# Stepwise mutation of a nanobody against Pam3 gp18

The target was the cyanophage baseplate Pam3 plug gp18 domain-containing protein.

Target sequence: MIYITVPDENDSLSQITINETDYNIRFTYNECYDYWSFGLYNSDEEPVVAMTRIVPNFPLFHFYSGGSLPDGVFGCISDTEKVGREAFNEGTAEFVFIPSDEMDE

Starting nanobody (numbered sequentially, not by an antibody scheme): QVQLVESGGGLVQAGGSLRLSCAASGSISSDATLGWYRQAPGKQRDFLAVIYGNGVKLYADSVKGRFTISRDNAKNTAYLQMNSLKVEDTAVYYCAAMVDHQRGLIYWGQGTQVTVSS

The two are predicted to dock like this:
């Protein structure tokens, strides 16, 4: 399991490495509706995961391994049902990637 | 509109097994992610397992090796096989379906009670 830092910004782009492949991950916070979203870009800055709302305690995506997509799932571990603007800063929520080799079948 | 109905809950002795079913009414894409959660009185709803459209499964550490999620897309049904049940598994078990990952749209069932006696 890989813990991913969510920067303290309403719109950020950071570099992460998954399965020895570099990606850029974008986090956005929507002030009007109080939710976070993430998106993933490959090293050529092409989108590989469209912006997706982060919901607590529901693993968000799995794509088949192949081409430019990372092999695993992204998710948000949260102590609460609401992932507010400060949740990642306060540590009540954590954004994670779970590689497929750490999952069953 | 999708509705989820859980069944198969009940009273079971510790060490026993139960199989929960979650039937979806309405049209659910084979790409929808199906999951099982539980909530004990006074606690937050806990993640147990999900199964993705491609058949990949993810389990919480607390149930890994004891619980098995499966799906039957022809019947729009998800299953949770629960083995080696413990008293701490006592909770209301909920089925969930995520049908719009970008919007975070999740449908929840009303829950089925599982009670594990020592």
């Amino acid at each position: 399991m890989i813990y991913i830092t969510v920067p303290d910004e309403n719109d950020s782009l950071s570099q992460i490495t998954i399965n020895e492949t570099d990606y850029n991950i974008r986090f956005t916070y929507n002030e009007c509706y109080d939710y976070w979203s993430f998106g993933l870009y490959n090293s050529d800055e092409e989108p590989v995961v469209a912006m997706t709302r982060i919901v607590p305690n529901f693993p968000l995506f799995h794509f088949y391994s192949g081409g430019s997509l990372p092999d695993g799932v992204f998710g948000c571990i949260s102590d609460t049902e609401k992932v507010g603007r400060e949740a990642f800063n306060e540590g009540t929520a954590e954004f994670v990637f779970i590689p497929s080799d750490e999952m069953d079948e | 509109q999708v509705q989820l109905v859980e069944s198969g809950g009940g009273l079971v002795q510790a060490g026993g097994s139960l199989r929960l079913s979650c039937a979806a009414s309405g049209s659910i894409s084979s790409d929808a992610t199906l999951g099982w959660y539980r909530q004990a009185p006074g606690k937050q709803r806990d993640f147990l397992a999900v199964i993705y459209g491609n058949g990949v499964k993810l389990y919480a550490d607390s149930v890994k090796g004891r619980f098995t999620i499966s799906r039957d897309n022809a019947k729009n049904t998800a299953y949770l096989q629960m083995n080696s049940l413990k008293v701490e598994d006592t909770a209301v078990y909920y089925c969930a379906a995520m049908v719009d990952h970008q919007r975070g749209l999740i449908y929840w069932g009303q829950g089925t009670q599982v009670t594990v006696s020592s």

All structures and binding effects described here came from computation rather than experiment.

## 1. Asn54 to Leu

Binder Asn54, in CDR2, was mutated to Leu. The parent, here the starting design, had no reliable pose from which to assign contacts. With the mutation, the complex was predicted to be less stable. The pose remained uncertain, so no contact could explain the decline, and the parent was retained.

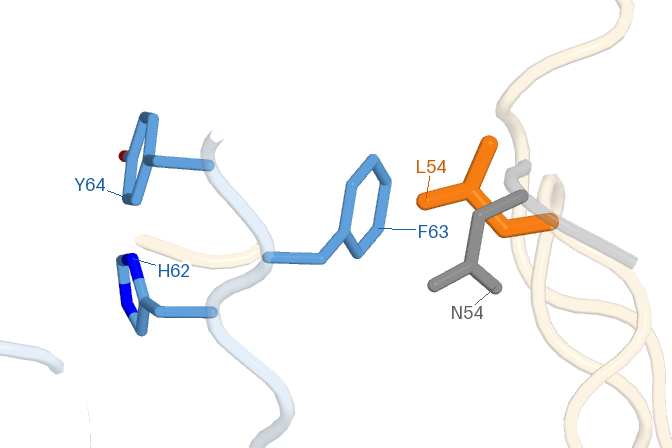
Asn54 to Leu near target His62, Phe63 and Tyr64, with the old side chain gray, the new one orange and target residues blue. These views use one predicted model apiece and draw its polar contacts as dashes; the text follows the consensus of the predictions, so the two can differ.

## 2. Tyr52 to Phe

Binder Tyr52, also in CDR2 and without assignable contacts, was mutated to Phe. This mutation was expected to raise affinity greatly, and the variant became the parent. A defined pose emerged, with Phe52 resting against target Pro59, Phe61 and Val73. Since the two residues differ only by a hydroxyl, this nonpolar patch probably accepted the ring but penalized burial of a polar group.

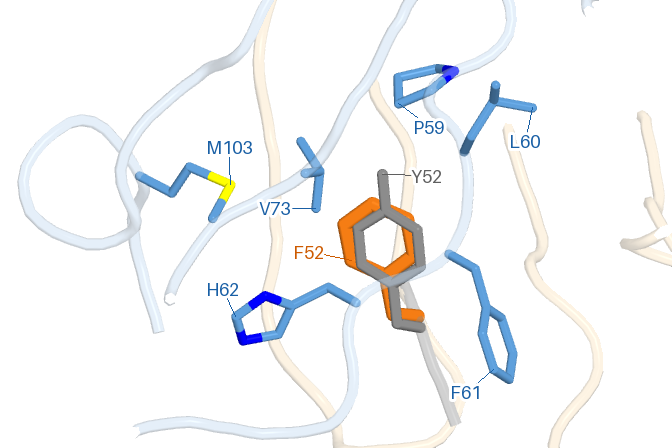
Tyr52 to Phe among target Pro59, Leu60, Phe61, His62, Val73 and Met103.

## 3. Lys57 to Asn

Binder Lys57 in CDR2, which shared a backbone-to-backbone hydrogen bond with target Asp104, was mutated to Asn. The change decreased predicted affinity and was discarded. Asn57 held no persistent contact, and binder Val50 and Leu58 lost their packing on target Phe58 and Pro59, respectively. Asn can form the same backbone bond, so Lys may have helped indirectly, by favoring the local conformation or complementing the target's acidic tail.

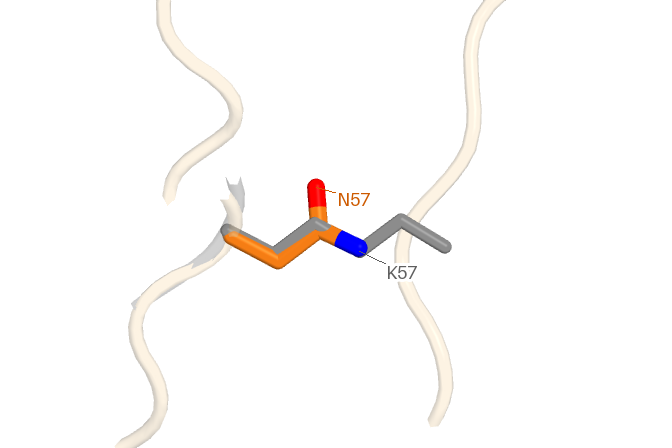
Lys57 to Asn, with the old binder superposed on the new pose and no target residue near enough to draw.

## 4. Leu58 to Met and Ala97 to Asp

Binder Leu58 in CDR2 was mutated to Met, and Ala97 in CDR3 to Asp. Leu58 had packed against target Pro59, Ile98 and Met103, whereas Ala97 had no stable contact. The pair pushed predicted binding sharply downward and was rejected. No reliable pose remained. Met may have fitted the hydrophobic site poorly, or Asp may have disturbed the base of CDR3, but the effects could not be separated.

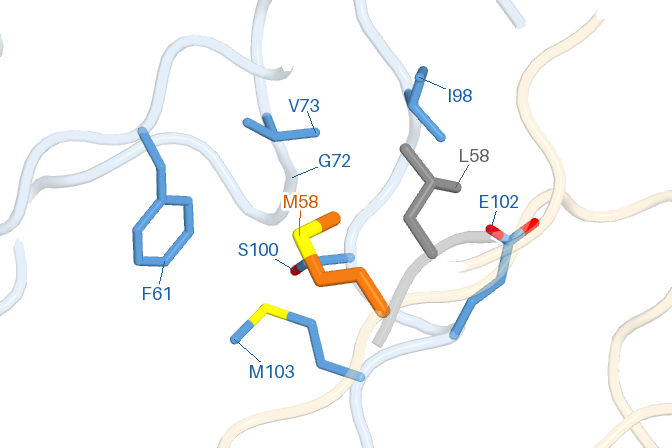
Leu58 to Met near target Phe61, Val73, Ile98 and Met103.

## 5. Arg103 to Glu

Binder Arg103 in CDR3, which only grazed target Arg53, was mutated to Glu. The variant was predicted to bind about as well as the parent, which stayed in place. Glu103 formed a salt bridge and a backbone hydrogen bond with Arg53. The charges were now complementary, but the cost of desolvating them may have offset the attraction.

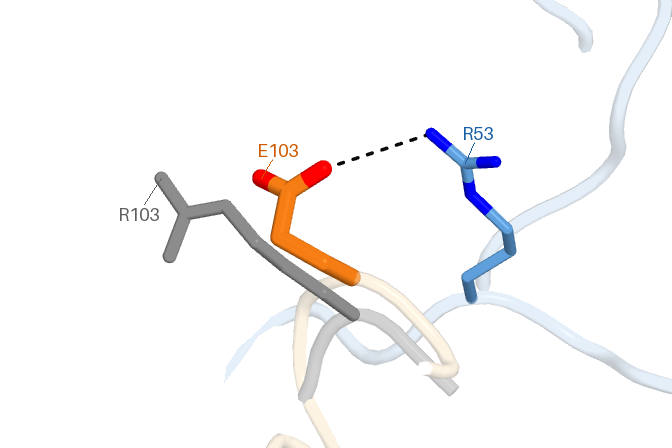
Arg103 to Glu beside target Arg53.

## 6. Asn54 to Phe

Binder Asn54, which had no consistent target contact in the parent, was mutated to Phe. With this mutation, the modelled complex was far less stable, and the parent was kept. The pose could no longer be placed with confidence. Together with step 1, this suggested that the CDR2 turn preferred small, polar Asn to a larger hydrophobic residue.

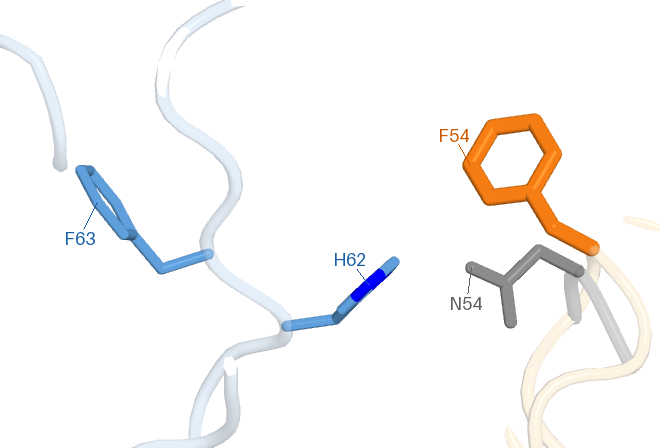
Asn54 to Phe near target His62 and Phe63.

## 7. Val50 to Trp

Binder Val50 in CDR2, which lay against target Phe58 and Pro59, was mutated to Trp. The mutation was expected to lower affinity and was not adopted. Trp50 kept both contacts and added target Asn57, while binder Asn54 reached target Tyr64. However, binder Phe47 and Leu58 lost target Pro59, and binder Phe52 lost target Phe61. The indole probably fitted poorly and displaced its neighbors.

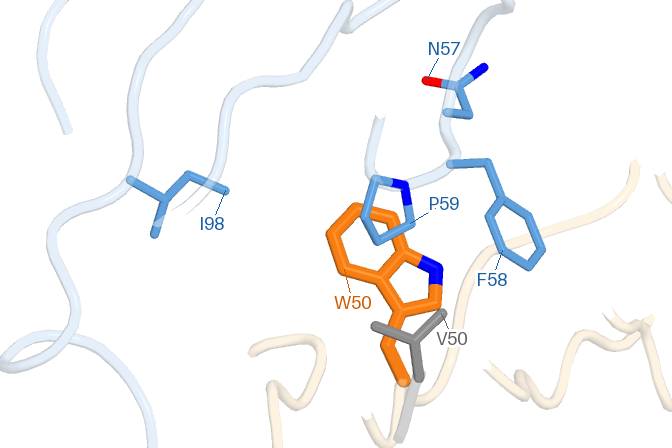
Val50 to Trp beside target Asn57, Phe58, Pro59 and Ile98.

## 8. Val56 to Lys and Gln102 to Tyr

Binder Val56 in CDR2 was mutated to Lys, and Gln102 in CDR3 to Tyr. Val56 had touched target Met103, and Gln102 had shared a backbone hydrogen bond with target Arg53. The double change increased predicted affinity and gave the new parent. Both interactions survived, while Lys56 added a salt bridge to target Glu105 and Tyr102 packed against target Ala50. Binder Phe52 also gained target Met103, although binder Phe47 lost target Pro59. Charge pairing, added aromatic packing or both could have been responsible.

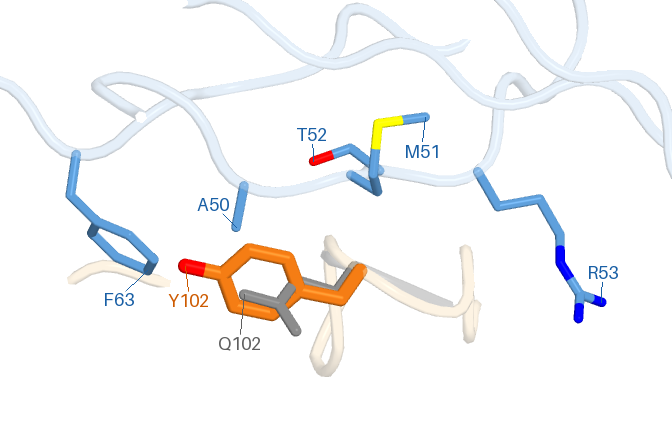
Gln102 to Tyr near target Ala50, Met51, Thr52, Arg53 and Phe63.

## 9. Arg103 to Glu

Binder Arg103, still only brushing target Arg53, was mutated to Glu in the current parent. The mutation pushed predicted binding upward and was carried forward. Glu103 likewise made only marginal contact with Arg53. Packing on target Phe61 was gained by binder Asn54 and lost by binder His101. These contacts did not clearly explain the gain. Relief of repulsion between the two arginines was plausible, but the neutral result in step 5 implied that any benefit depended on the surrounding sequence.

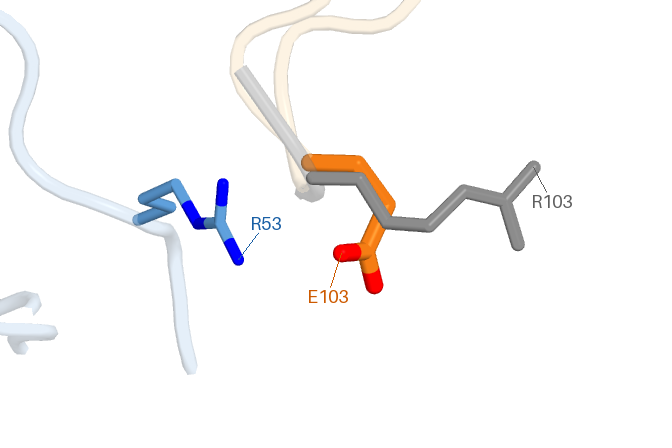
Arg103 to Glu next to target Arg53.

## 10. Val50 to Leu

Binder Val50, still seated on target Phe58 and Pro59, was mutated to Leu. The variant was predicted to be a much weaker binder than the parent and was dropped. Leu50 retained both contacts, and binder Ala96 and His101 gained target Phe58 and Phe61, respectively. Meanwhile, binder Asn54, Leu58 and Met98 lost target Phe61, Pro59 and Leu60, respectively. Leu branches farther from the backbone than Val, so shape probably mattered more than hydrophobicity alone.

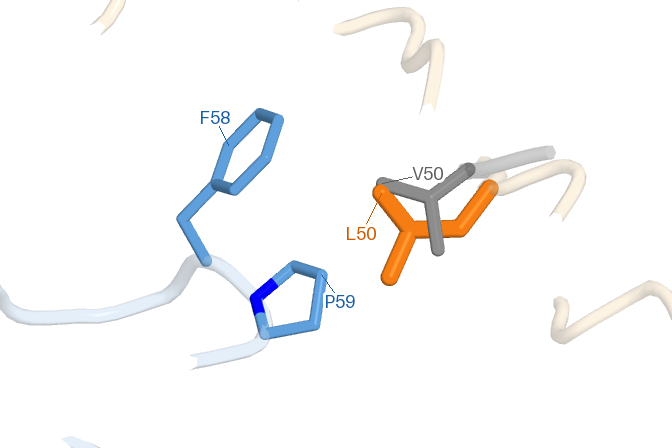
Val50 to Leu against target Phe58 and Pro59.

## 11. Val50 to Ile

Binder Val50, with the same contacts to target Phe58 and Pro59, was mutated to Ile. The resulting complex was predicted to be about as stable as before, and the parent was retained. Ile50 preserved both contacts, and binder Lys56 gained a hydrogen bond to the backbone of target Ser100. Binder Phe52 and Asn54 lost target Phe61, and binder Leu58 lost target Pro59. That last loss also accompanied Trp and Leu, so it could not alone explain their poorer results. Ile was probably tolerated because it shares the β-branch of Val.

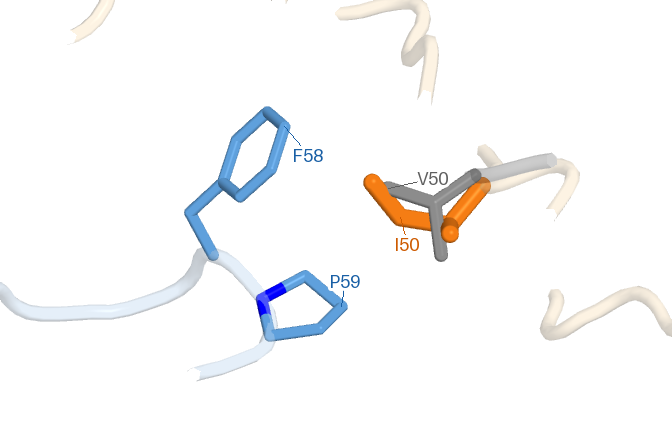
Val50 to Ile against target Phe58 and Pro59.

## 12. Ala96 to Phe and Tyr102 to Phe

Binder Ala96 and Tyr102, both in CDR3, were each mutated to Phe. Ala96 had lightly touched target Phe58, while Tyr102 had packed on target Ala50 and bonded backbone to backbone with target Arg53. The pair was expected to lower affinity severely and was discarded. The model no longer settled on a pose. Crowding at position 96 was a plausible cause, but loss of the Tyr102 hydroxyl could not be excluded.

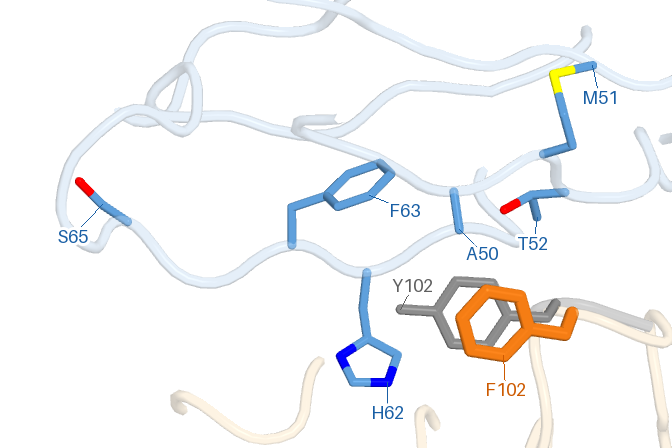
Tyr102 to Phe near target Ala50, Met51, Thr52, His62, Phe63 and Ser65.

## 13. Lys56 to His

Binder Lys56, which packed on target Met103 and formed a salt bridge with target Glu105, was mutated to His. The change decreased predicted affinity, so Lys was kept. His56 touched Glu105 but preserved neither original interaction. Shorter and mostly uncharged, His probably could not replace a residue that offered both an aliphatic stem and a positive tip.

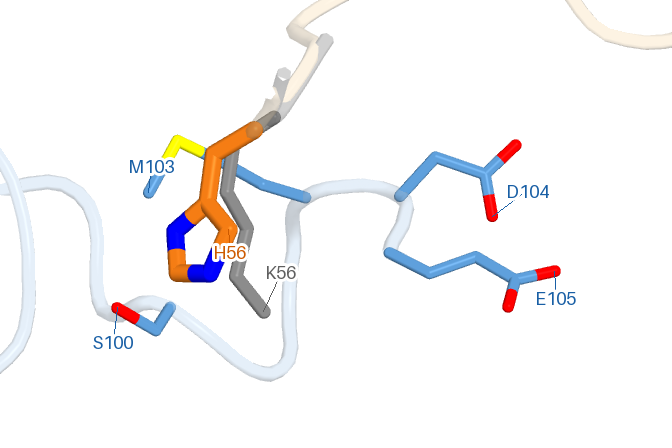
Lys56 to His near target Ser100, Met103, Asp104 and Glu105.

## 14. Phe52 to Ile and Glu103 to Asp

Binder Phe52 was mutated to Ile, and Glu103 to Asp. Phe52 had contacted target Pro59, Phe61, Val73 and Met103, while Glu103 had skimmed target Arg53. Together, the mutations pushed predicted binding downward and were not kept. Ile52 reached only Pro59, and Asp103 made a backbone hydrogen bond with Arg53. Binder Thr33 and Ile106 gained target Pro59 and Val55, respectively, but binder Asn54, Leu58 and Met98 each lost packing. Incomplete filling of the aromatic ring's site was a likely cause, although neither mutation was tested alone.

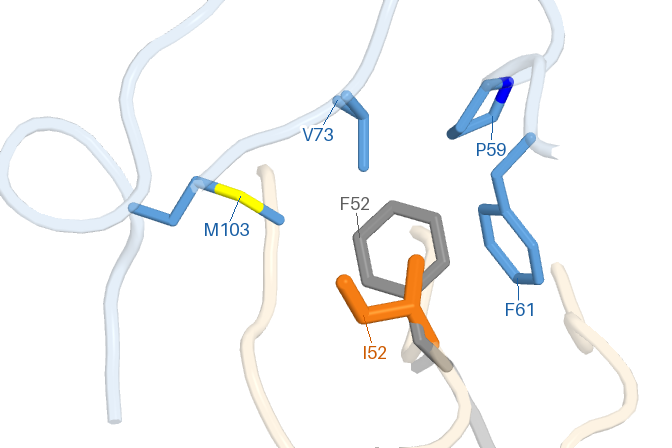
Phe52 to Ile among target Pro59, Phe61, Val73 and Met103.

## 15. His101 to Met

Binder His101 in CDR3, in loose contact with target Thr52, Arg53, Leu60 and Phe61, was mutated to Met. The variant was predicted to be a stronger binder and replaced the parent. Met101 packed against target Thr52, Phe61 and His62 and formed a backbone-to-backbone hydrogen bond with Arg53, although binder Met98 lost target Leu60. The flexible, nonpolar side chain probably settled into this surface better than the rigid imidazole, letting the backbones pair.

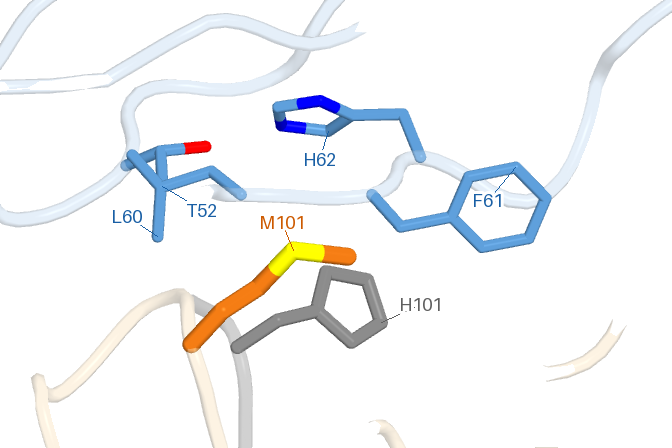
His101 to Met among target Thr52, Leu60, Phe61 and His62.

## 16. Leu58 to Ala

Binder Leu58, which rested on target Pro59, Ile98 and Met103, was mutated to Ala. With this mutation, the complex was predicted to be much less stable, and the parent was retained. No dependable pose was found. Truncation probably emptied a hydrophobic site that had helped anchor CDR2.

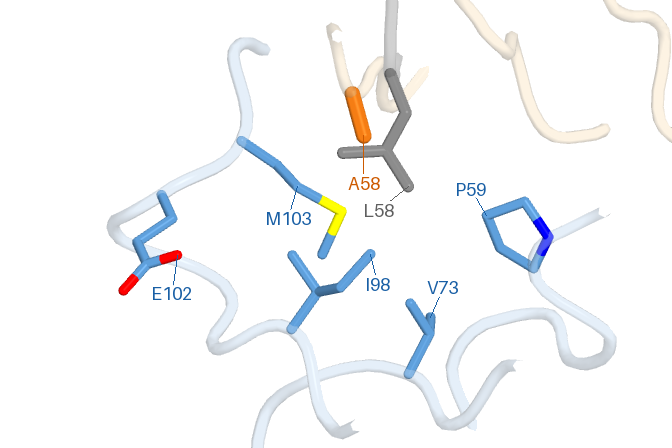
Leu58 to Ala near target Pro59, Val73, Ile98, Glu102 and Met103.

## Final design and target preferences

The best design came from step 15 and carried Tyr52 to Phe, Val56 to Lys, His101 to Met, Gln102 to Tyr and Arg103 to Glu. It had a confidently modelled interface and was predicted to bind far better than the starting nanobody.

Final sequence: QVQLVESGGGLVQAGGSLRLSCAASGSISSDATLGWYRQAPGKQRDFLAVIFGNGKKLYADSVKGRFTISRDNAKNTAYLQMNSLKVEDTAVYYCAAMVDMYEGLIYWGQGTQVTVSS

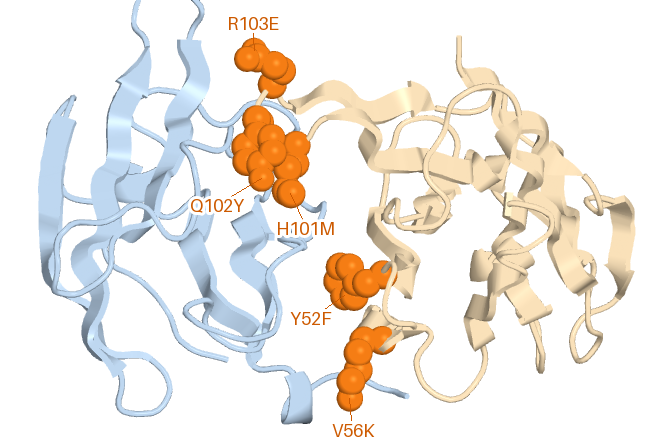
The final complex, with the target pale blue, the binder pale orange and side chains that differ from the start shown as orange spheres.

The predictions favored a closely fitted nonpolar core in CDR2. This comprised binder Phe52 against target Pro59, Phe61, Val73 and Met103, binder Leu58 against target Pro59, Ile98 and Met103, and β-branched Val or Ile at binder position 50. In the final model, binder Thr33, Tyr37, Met98 and Ile106 also surrounded target Phe58.

At the edges, the predictions favored complementary charge and backbone pairing. Binder Lys56, Lys57 and Lys64 met the acidic target residues Asp104 and Glu105. In CDR3, flexible Met101 packed on target Thr52, Phe61 and His62. Both Met101 and Tyr102 bonded to the backbone of target Arg53, with which binder Glu103 formed a salt bridge.

The predictions argued against a ring hydroxyl at binder position 52, Leu or Trp at 50, large hydrophobic residues at 54, His at 56, Asn at 57 and truncation at 58. Binder Phe96 and Asp97 were also suspect, although each appeared only alongside another mutation.